# Mutating a minibinder against a Nocardia protein

The target is a putative transcriptional regulator from Nocardia, or possibly one domain of it.

Target sequence: MDFVNQRVSENAATPFTTVMARVAAAEMAVLDLLARVPWLTVTQLAAEIELDQWVVRWAVIRLGTQRLIERRGGPDTDAWRITWRGKAFLKQIARDLEPRGRT

Starting binder sequence: SDYEFVKKAIRAFIEEGNASEEEKEFIIMFVRETLGMEPKFQKVIRRLEELLESGEDDEDALIELLEELLELMQ

Co-folded model of the target and the binder:
Amino acid sequence: MDFVNQRVSENAATPFTTVMARVAAAEMAVLDLLARVPWLTVTQLAAEIELDQWVVRWAVIRLGTQRLIERRGGPDTDAWRITWRGKAFLKQIARDLEPRGRT
Amino acid sequence: SDYEFVKKAIRAFIEEGNASEEEKEFIIMFVRETLGMEPKFQKVIRRLEELLESGEDDEDALIELLEELLELMQ
């Protein structure tokens, strides 16, 4: 019999893949919230979404890098709002999640 | 604590093993973006960045550096 399985408790998708999925979900939550309420800080986003501030910080960095959200200028502000690209991205996702019976 | 999600991410990576190139890049970027502003992590993060830039696929070295981060978060 092979005792190697005792060293590997499970052979399923890794817990790290689950962490990556949670970060992606946080990105969507942030984007959806900013589509309704502009100019929120990371602290405000984390409080509203009820997620760890670290997760939300990662989410805003990734969304900002993709230009789906933007930070208010000025060196002392850390407030974010959704861009036109971000709004278009949300519309695309909504279409992809629903059956398309029209043009 | 502030570090709970970061610790979970690192531990999940270490427990997974056999990380893909995408997963290795993700964990290094994740650590840099979440911990990189605090001086006590900067030496370890710089070493992680050097490992990524070297192009060498040394998962044992990567895991050892991530374990150092876990200890620094104690």

Every structure and every effect on binding described here is a computer prediction, not a measurement.

## 1. Glu4Tyr, Val6Ile, Phe30Asn, Leu35Glu

The binder's Val6 rests on target Trp54 and its Phe30 on target Trp58, while Glu4 and Leu35 graze target Asp52 and Trp54, respectively. Can these four mutations be made without losing binding?

No, binding is predicted to drop, and the mutant cannot be placed reliably. Putting polar side chains beside the tryptophans may be costly, though no mutation is isolated.

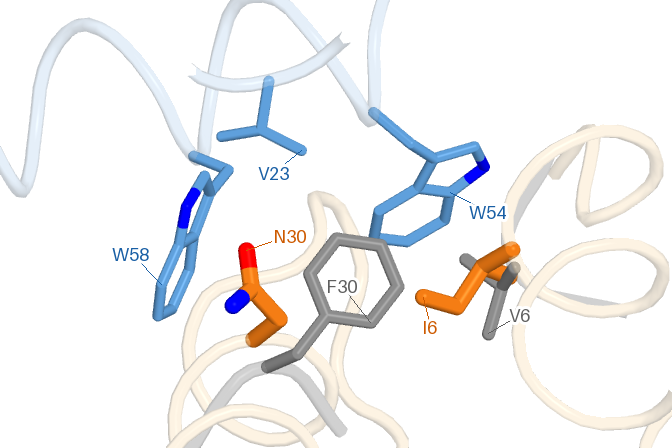
Phe30Asn and Val6Ile overlaid near target Val23, Trp54 and Trp58, with old side chains gray, new ones orange and target residues blue. In every panel, a dashed line is a polar contact in that particular model; the text goes by what most predictions agree on, which may be fewer bonds.

## 2. Glu4Ala, Ala12Tyr, Ile27Val, Thr34Ile

The incumbent, or best design so far, is still the starting binder. Its Glu4 brushes target Asp52, Ala12 meets target Pro15 and Phe16, Ile27 also meets Phe16, and Thr34 touches target Trp54. Where does this mutant land?

Below the incumbent in predicted binding, with no dependable pose. A bulky tyrosine may crowd target Phe16.

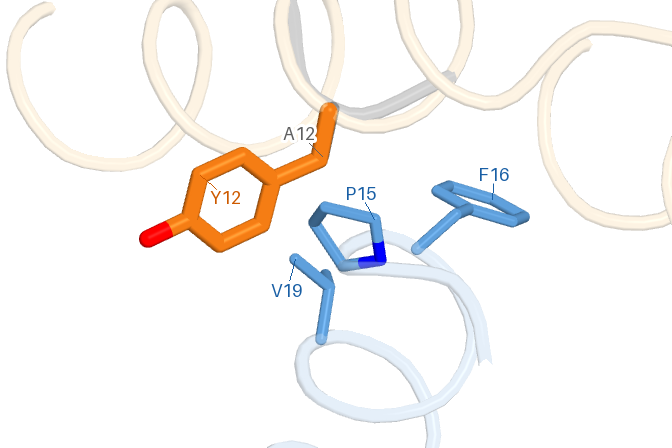
Ala12Tyr overlaid near target Pro15, Phe16 and Val19.

## 3. Asp2Tyr, Phe30Trp

Binder Asp2 shares a backbone hydrogen bond with target Trp54, and Phe30 lies against target Trp58. Are two large aromatics an improvement?

No, they are a predicted step backward. The pose is uncertain, leaving the cause open.

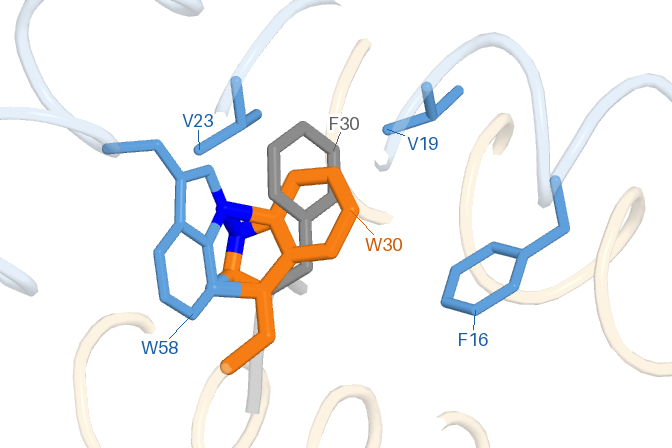
Phe30Trp with target Phe16, Val19, Val23 and Trp58.

## 4. Asp2Arg

This mutation reverses the charge of the binder residue hydrogen-bonded to target Trp54. Which way does affinity shift?

Downward, by prediction, and no convincing pose emerges. Arginine may disturb how this version of the first helix sits.

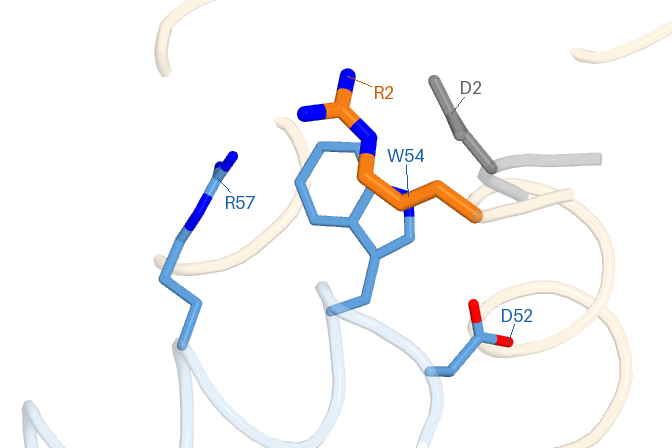
Asp2Arg overlaid near target Asp52, Trp54 and Arg57.

## 5. Lys8Glu, Phe26Tyr, Met29Ser, Thr34Phe

Binder Lys8 has no lasting contact, while Phe26 nestles among target Phe16, Met20, Val23 and Trp58. Met29 touches target Trp58, and Thr34 target Trp54. Do these mutations damage binding?

They don't: predicted binding improves greatly, and this mutant becomes the incumbent. Glu8 forms a salt bridge with target Arg22. Tyr26 trades target Val23 for Arg62 and adds a hydrogen bond to Trp58. Phe34 spreads over target Trp54, Arg57 and Trp58, while Ser29 only skims Trp58. Charge pairing and the new hydroxyl plausibly help, but the four share the credit.

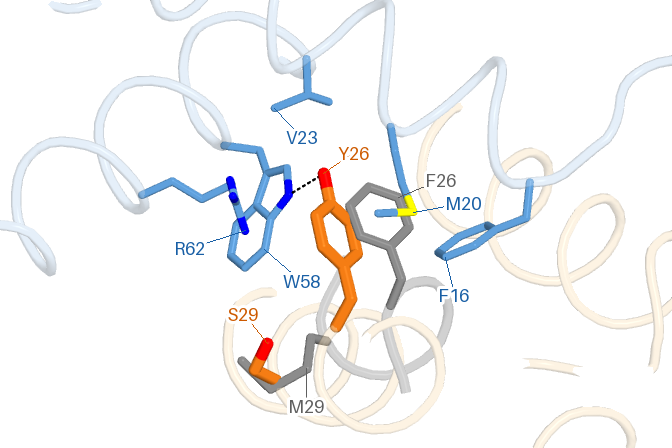
Phe26Tyr and Met29Ser with target Phe16, Met20, Val23, Trp58 and Arg62.

## 6. Glu8Pro, Phe13Val

Binder Glu8 pairs with target Arg22, and Phe13 leans on target Phe16. Is it safe to replace both?

No, expected binding falls sharply, without a reliable pose. Proline removes the charge and may distort the helix, while valine offers less packing surface.

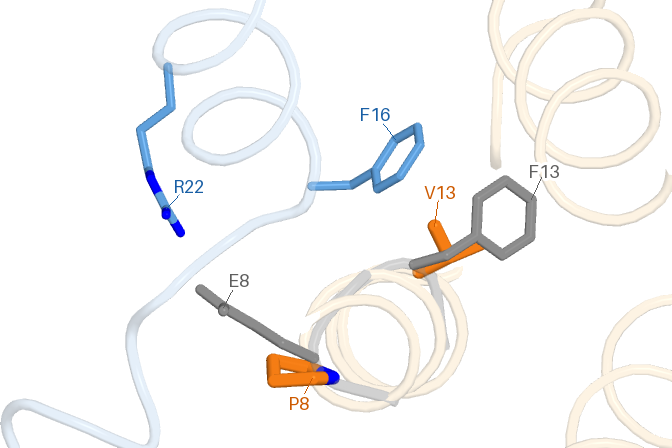
Glu8Pro and Phe13Val overlaid near target Phe16 and Arg22.

## 7. Glu16Leu, Phe30Val, Glu33Asn, Ile45Val

Binder Glu16 touches target Phe16 and hydrogen-bonds to the backbone of that residue and Thr17. Phe30 meets target Trp58, Glu33 meets target Trp58 and Ile61, and Ile45 makes no regular contact. How does this mutant compare?

It is predicted to land far below the incumbent. The packing partners remain, but Leu16 cannot make glutamate's hydrogen bonds. That loss may matter, as may the smaller side chains at 30 and 33.

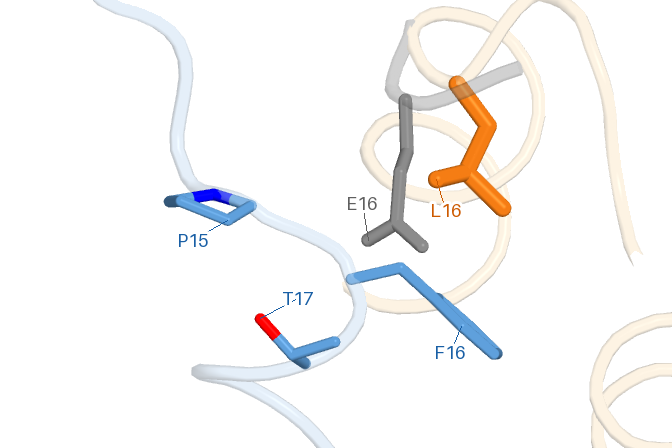
Glu16Leu with target Pro15, Phe16 and Thr17.

## 8. Glu8Asp

The binder's salt bridge to target Arg22 comes from Glu8. Is aspartate an improvement?

No, it is a large predicted setback. Asp8 holds no steady contact with the target. It keeps the charge but is one carbon shorter, which suggests that reach matters here.

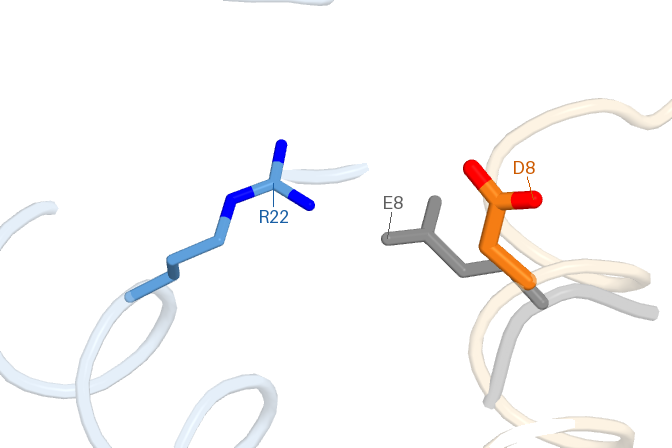
Glu8Asp with target Arg22.

## 9. Glu16Ala, Tyr26Lys

Binder Glu16 bonds to the target backbone at Phe16 and Thr17, and Tyr26 sits among target Phe16, Met20, Trp58 and Arg62. In which direction does affinity move?

Steeply downward in the prediction, with the pose unresolved. Both residues lose their original hydrogen-bonding groups, and either loss could contribute.

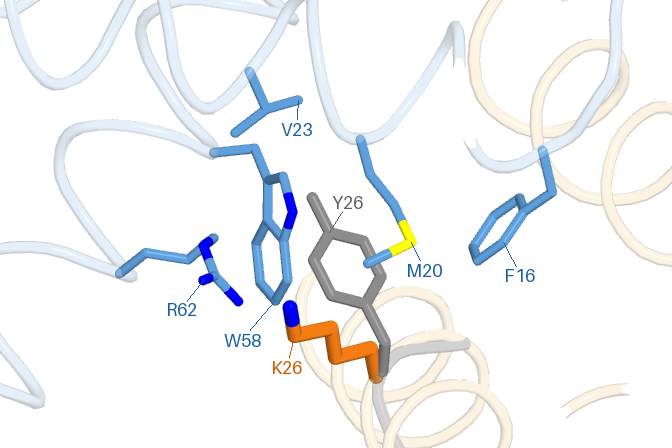
Tyr26Lys overlaid near target Phe16, Met20, Trp58 and Arg62.

## 10. Ala12Pro, Tyr26Arg, Ile27Leu, Phe30Leu

Binder Ala12, Tyr26 and Ile27 all touch target Phe16, while Tyr26 and Phe30 contact target Trp58. Does this set harm binding?

It does, badly, according to the prediction, and no trustworthy pose results. Two aromatic rings disappear and proline enters a helix, so several causes are plausible.

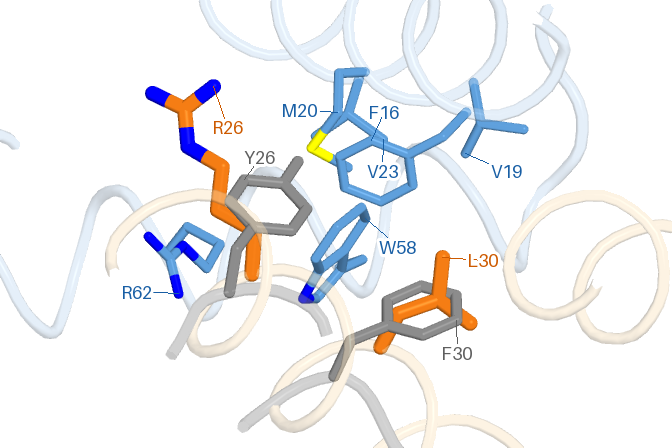
Tyr26Arg and Phe30Leu with target Phe16, Met20, Trp58 and Arg62.

## 11. Ala12Met, Glu23Gln, Tyr26Phe, Glu33Gln

Binder Ala12 and Glu23 flank target Phe16, Tyr26 hydrogen-bonds to target Trp58, and Glu33 lies along target Trp58 and Ile61. Can all four change without risking binding?

No, a large drop is expected, and the placement is unreliable. The tyrosine hydroxyl may be missed, but the larger residue at 12 and two lost charges cloud that reading.

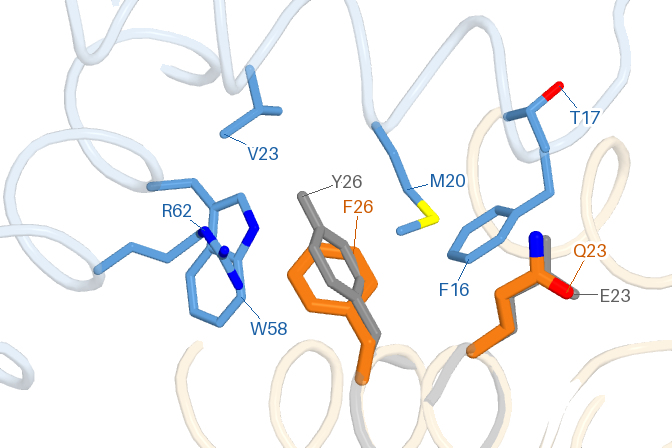
Tyr26Phe and Glu23Gln overlaid near target Phe16, Met20, Trp58 and Arg62.

## 12. Ala12Leu

The binder's small Ala12 sits against target Phe16. Where does leucine put the design?

Far below the incumbent in computed binding. Leu12 keeps that contact and adds target Val19, and binder Glu33 gains a salt bridge to target Arg57. These gains don't explain the drop; perhaps the extra bulk strains the fit.

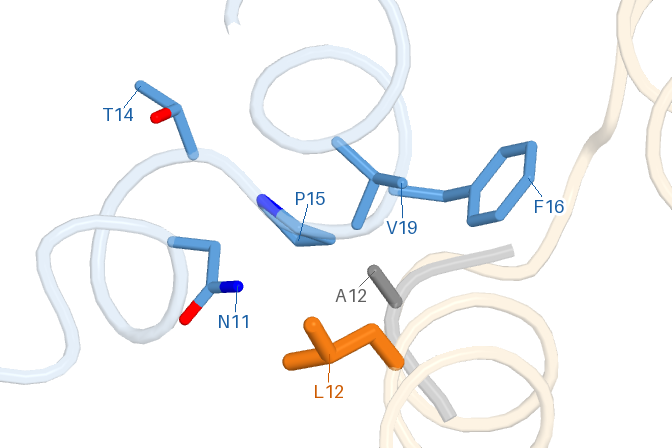
Ala12Leu with target Pro15, Phe16 and Val19.

## 13. Glu33Ala

Binder Glu33 stretches across target Trp58 and Ile61. Does trimming it improve on the incumbent?

No, predicted binding weakens. Ala33 still touches Trp58 but loses Ile61, suggesting that glutamate's length provides useful packing.

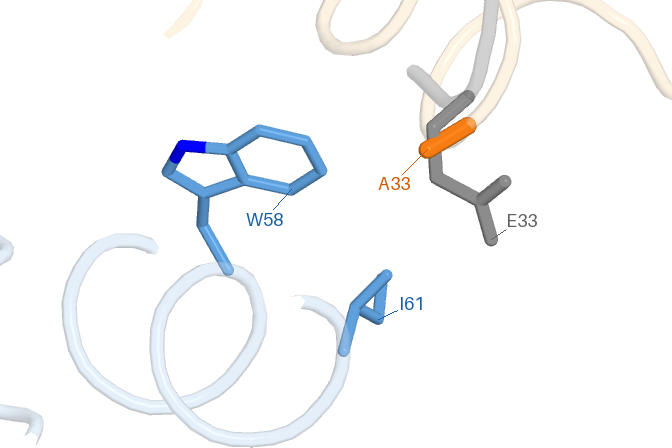
Glu33Ala with target Trp58 and Ile61.

## 14. Tyr26Lys

Binder Tyr26 contacts target Phe16, Met20, Trp58 and Arg62. What does lysine alone do to affinity?

Predicted affinity plunges, and no firm pose is found, so this mutation suffices without Glu16Ala. A flexible, positive side chain probably suits neither the largely hydrophobic site nor the nearby target Arg62.

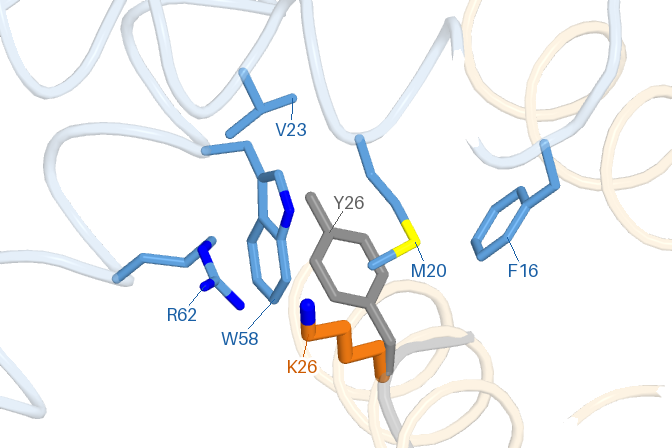
Tyr26Lys overlaid near target Phe16, Met20, Val23, Trp58 and Arg62.

## 15. Ala12Lys, Glu22Gln, Glu23Gln, Tyr26His

Binder Ala12 and Glu23 touch target Phe16, Glu22 grazes target Met20, and Tyr26 bridges target Phe16 and Trp58. Do these replacements hurt binding?

They do, severely, in the prediction, leaving the pose in doubt. Histidine may fill the site poorly, but enlarging position 12 could also be responsible.

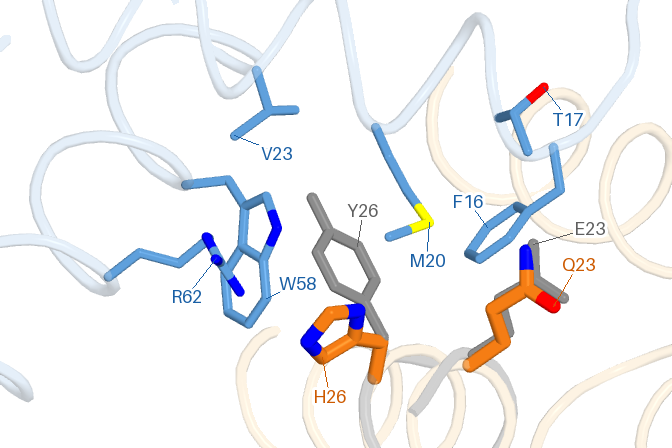
Tyr26His and Glu23Gln overlaid near target Phe16, Met20, Trp58 and Arg62.

## 16. Asp2Arg

In the current incumbent, binder Asp2 has no persistent target contact. Can arginine go here without a loss of binding?

Yes, binding is predicted to improve, making this the new incumbent. Arg2 lies against target Trp54, although binder Phe5 loses target Val19. Arginine's long chain and flat, charged tip can suit an aromatic ring. The same mutation hurt the starting design, where Asp2 had a contact to lose, so its value appears to depend on context.

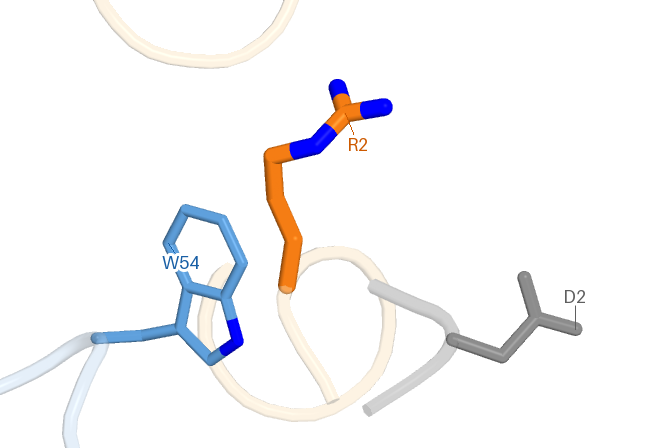
Asp2Arg with target Trp54, the old binder overlaid on the new pose.

## 17. Ala9Thr, Phe34Met

Binder Ala9 just reaches target Phe16 and Val19, and Phe34 covers target Trp54, Arg57 and Trp58. Where does this pair land?

Above the incumbent in predicted binding, so both are kept. Thr9 settles against target Val19, Met34 retains only target Trp54, and binder Phe5 gains target Trp58. Some contacts with the target's Thr14 and Pro15 disappear. The helices may seat better, but neither mutation is tested alone.

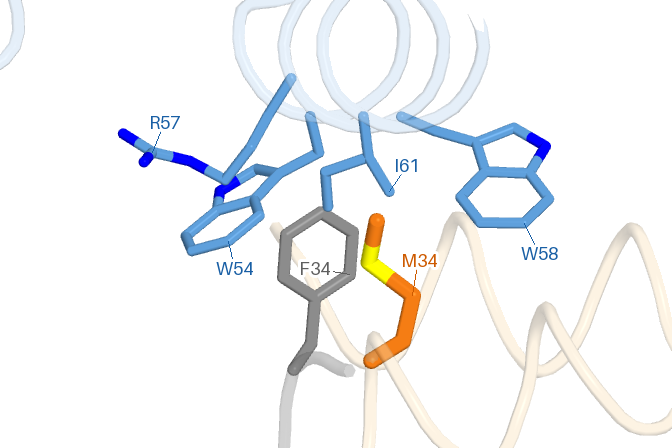
Phe34Met with target Trp54, Arg57, Trp58 and Ile61.

## What this target wants

The best design carries Asp2Arg, Lys8Glu, Ala9Thr, Phe26Tyr, Met29Ser and Thr34Met. Its interface is confidently modelled, and its predicted binding is far better than the starting binder's.

Final binder sequence: SRYEFVKETIRAFIEEGNASEEEKEYIISFVREMLGMEPKFQKVIRRLEELLESGEDDEDALIELLEELLELMQ

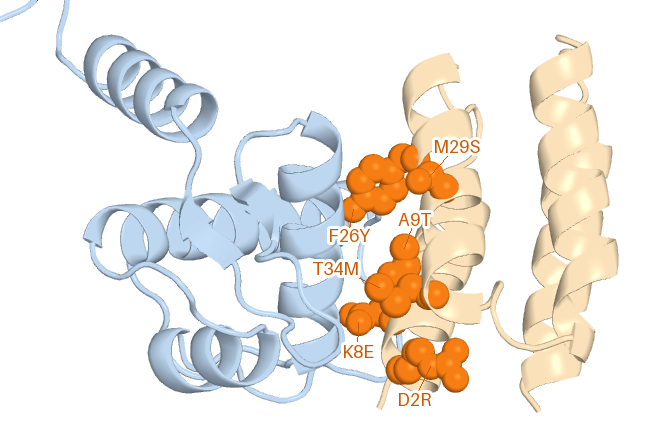
The final complex, with target pale blue, binder pale orange and side chains that differ from the start as orange spheres.

The predictions favor two binder helices covering the target's Phe16, Trp54 and Trp58. The clearest preferences are for a glutamate at binder position 8 that reaches target Arg22, a small residue at 12 beside target Phe16, and a long side chain at 33 that reaches target Ile61. At 26 they favor tyrosine, whose ring packs between target Phe16 and Trp58 and whose hydroxyl can hydrogen-bond. With these in place, arginine at 2 suits target Trp54.

Binder Thr9 and Met34 are supported only as a pair. Phe5, Phe13, Glu16, Glu23 and Phe30 also carry the interface, though none is tested alone.

The predictions argue against shortening binder positions 8 or 33, adding bulk at 12, placing positive charge at 26 and, less directly, putting proline in the first helix. Extra contacts alone do not ensure better predicted binding.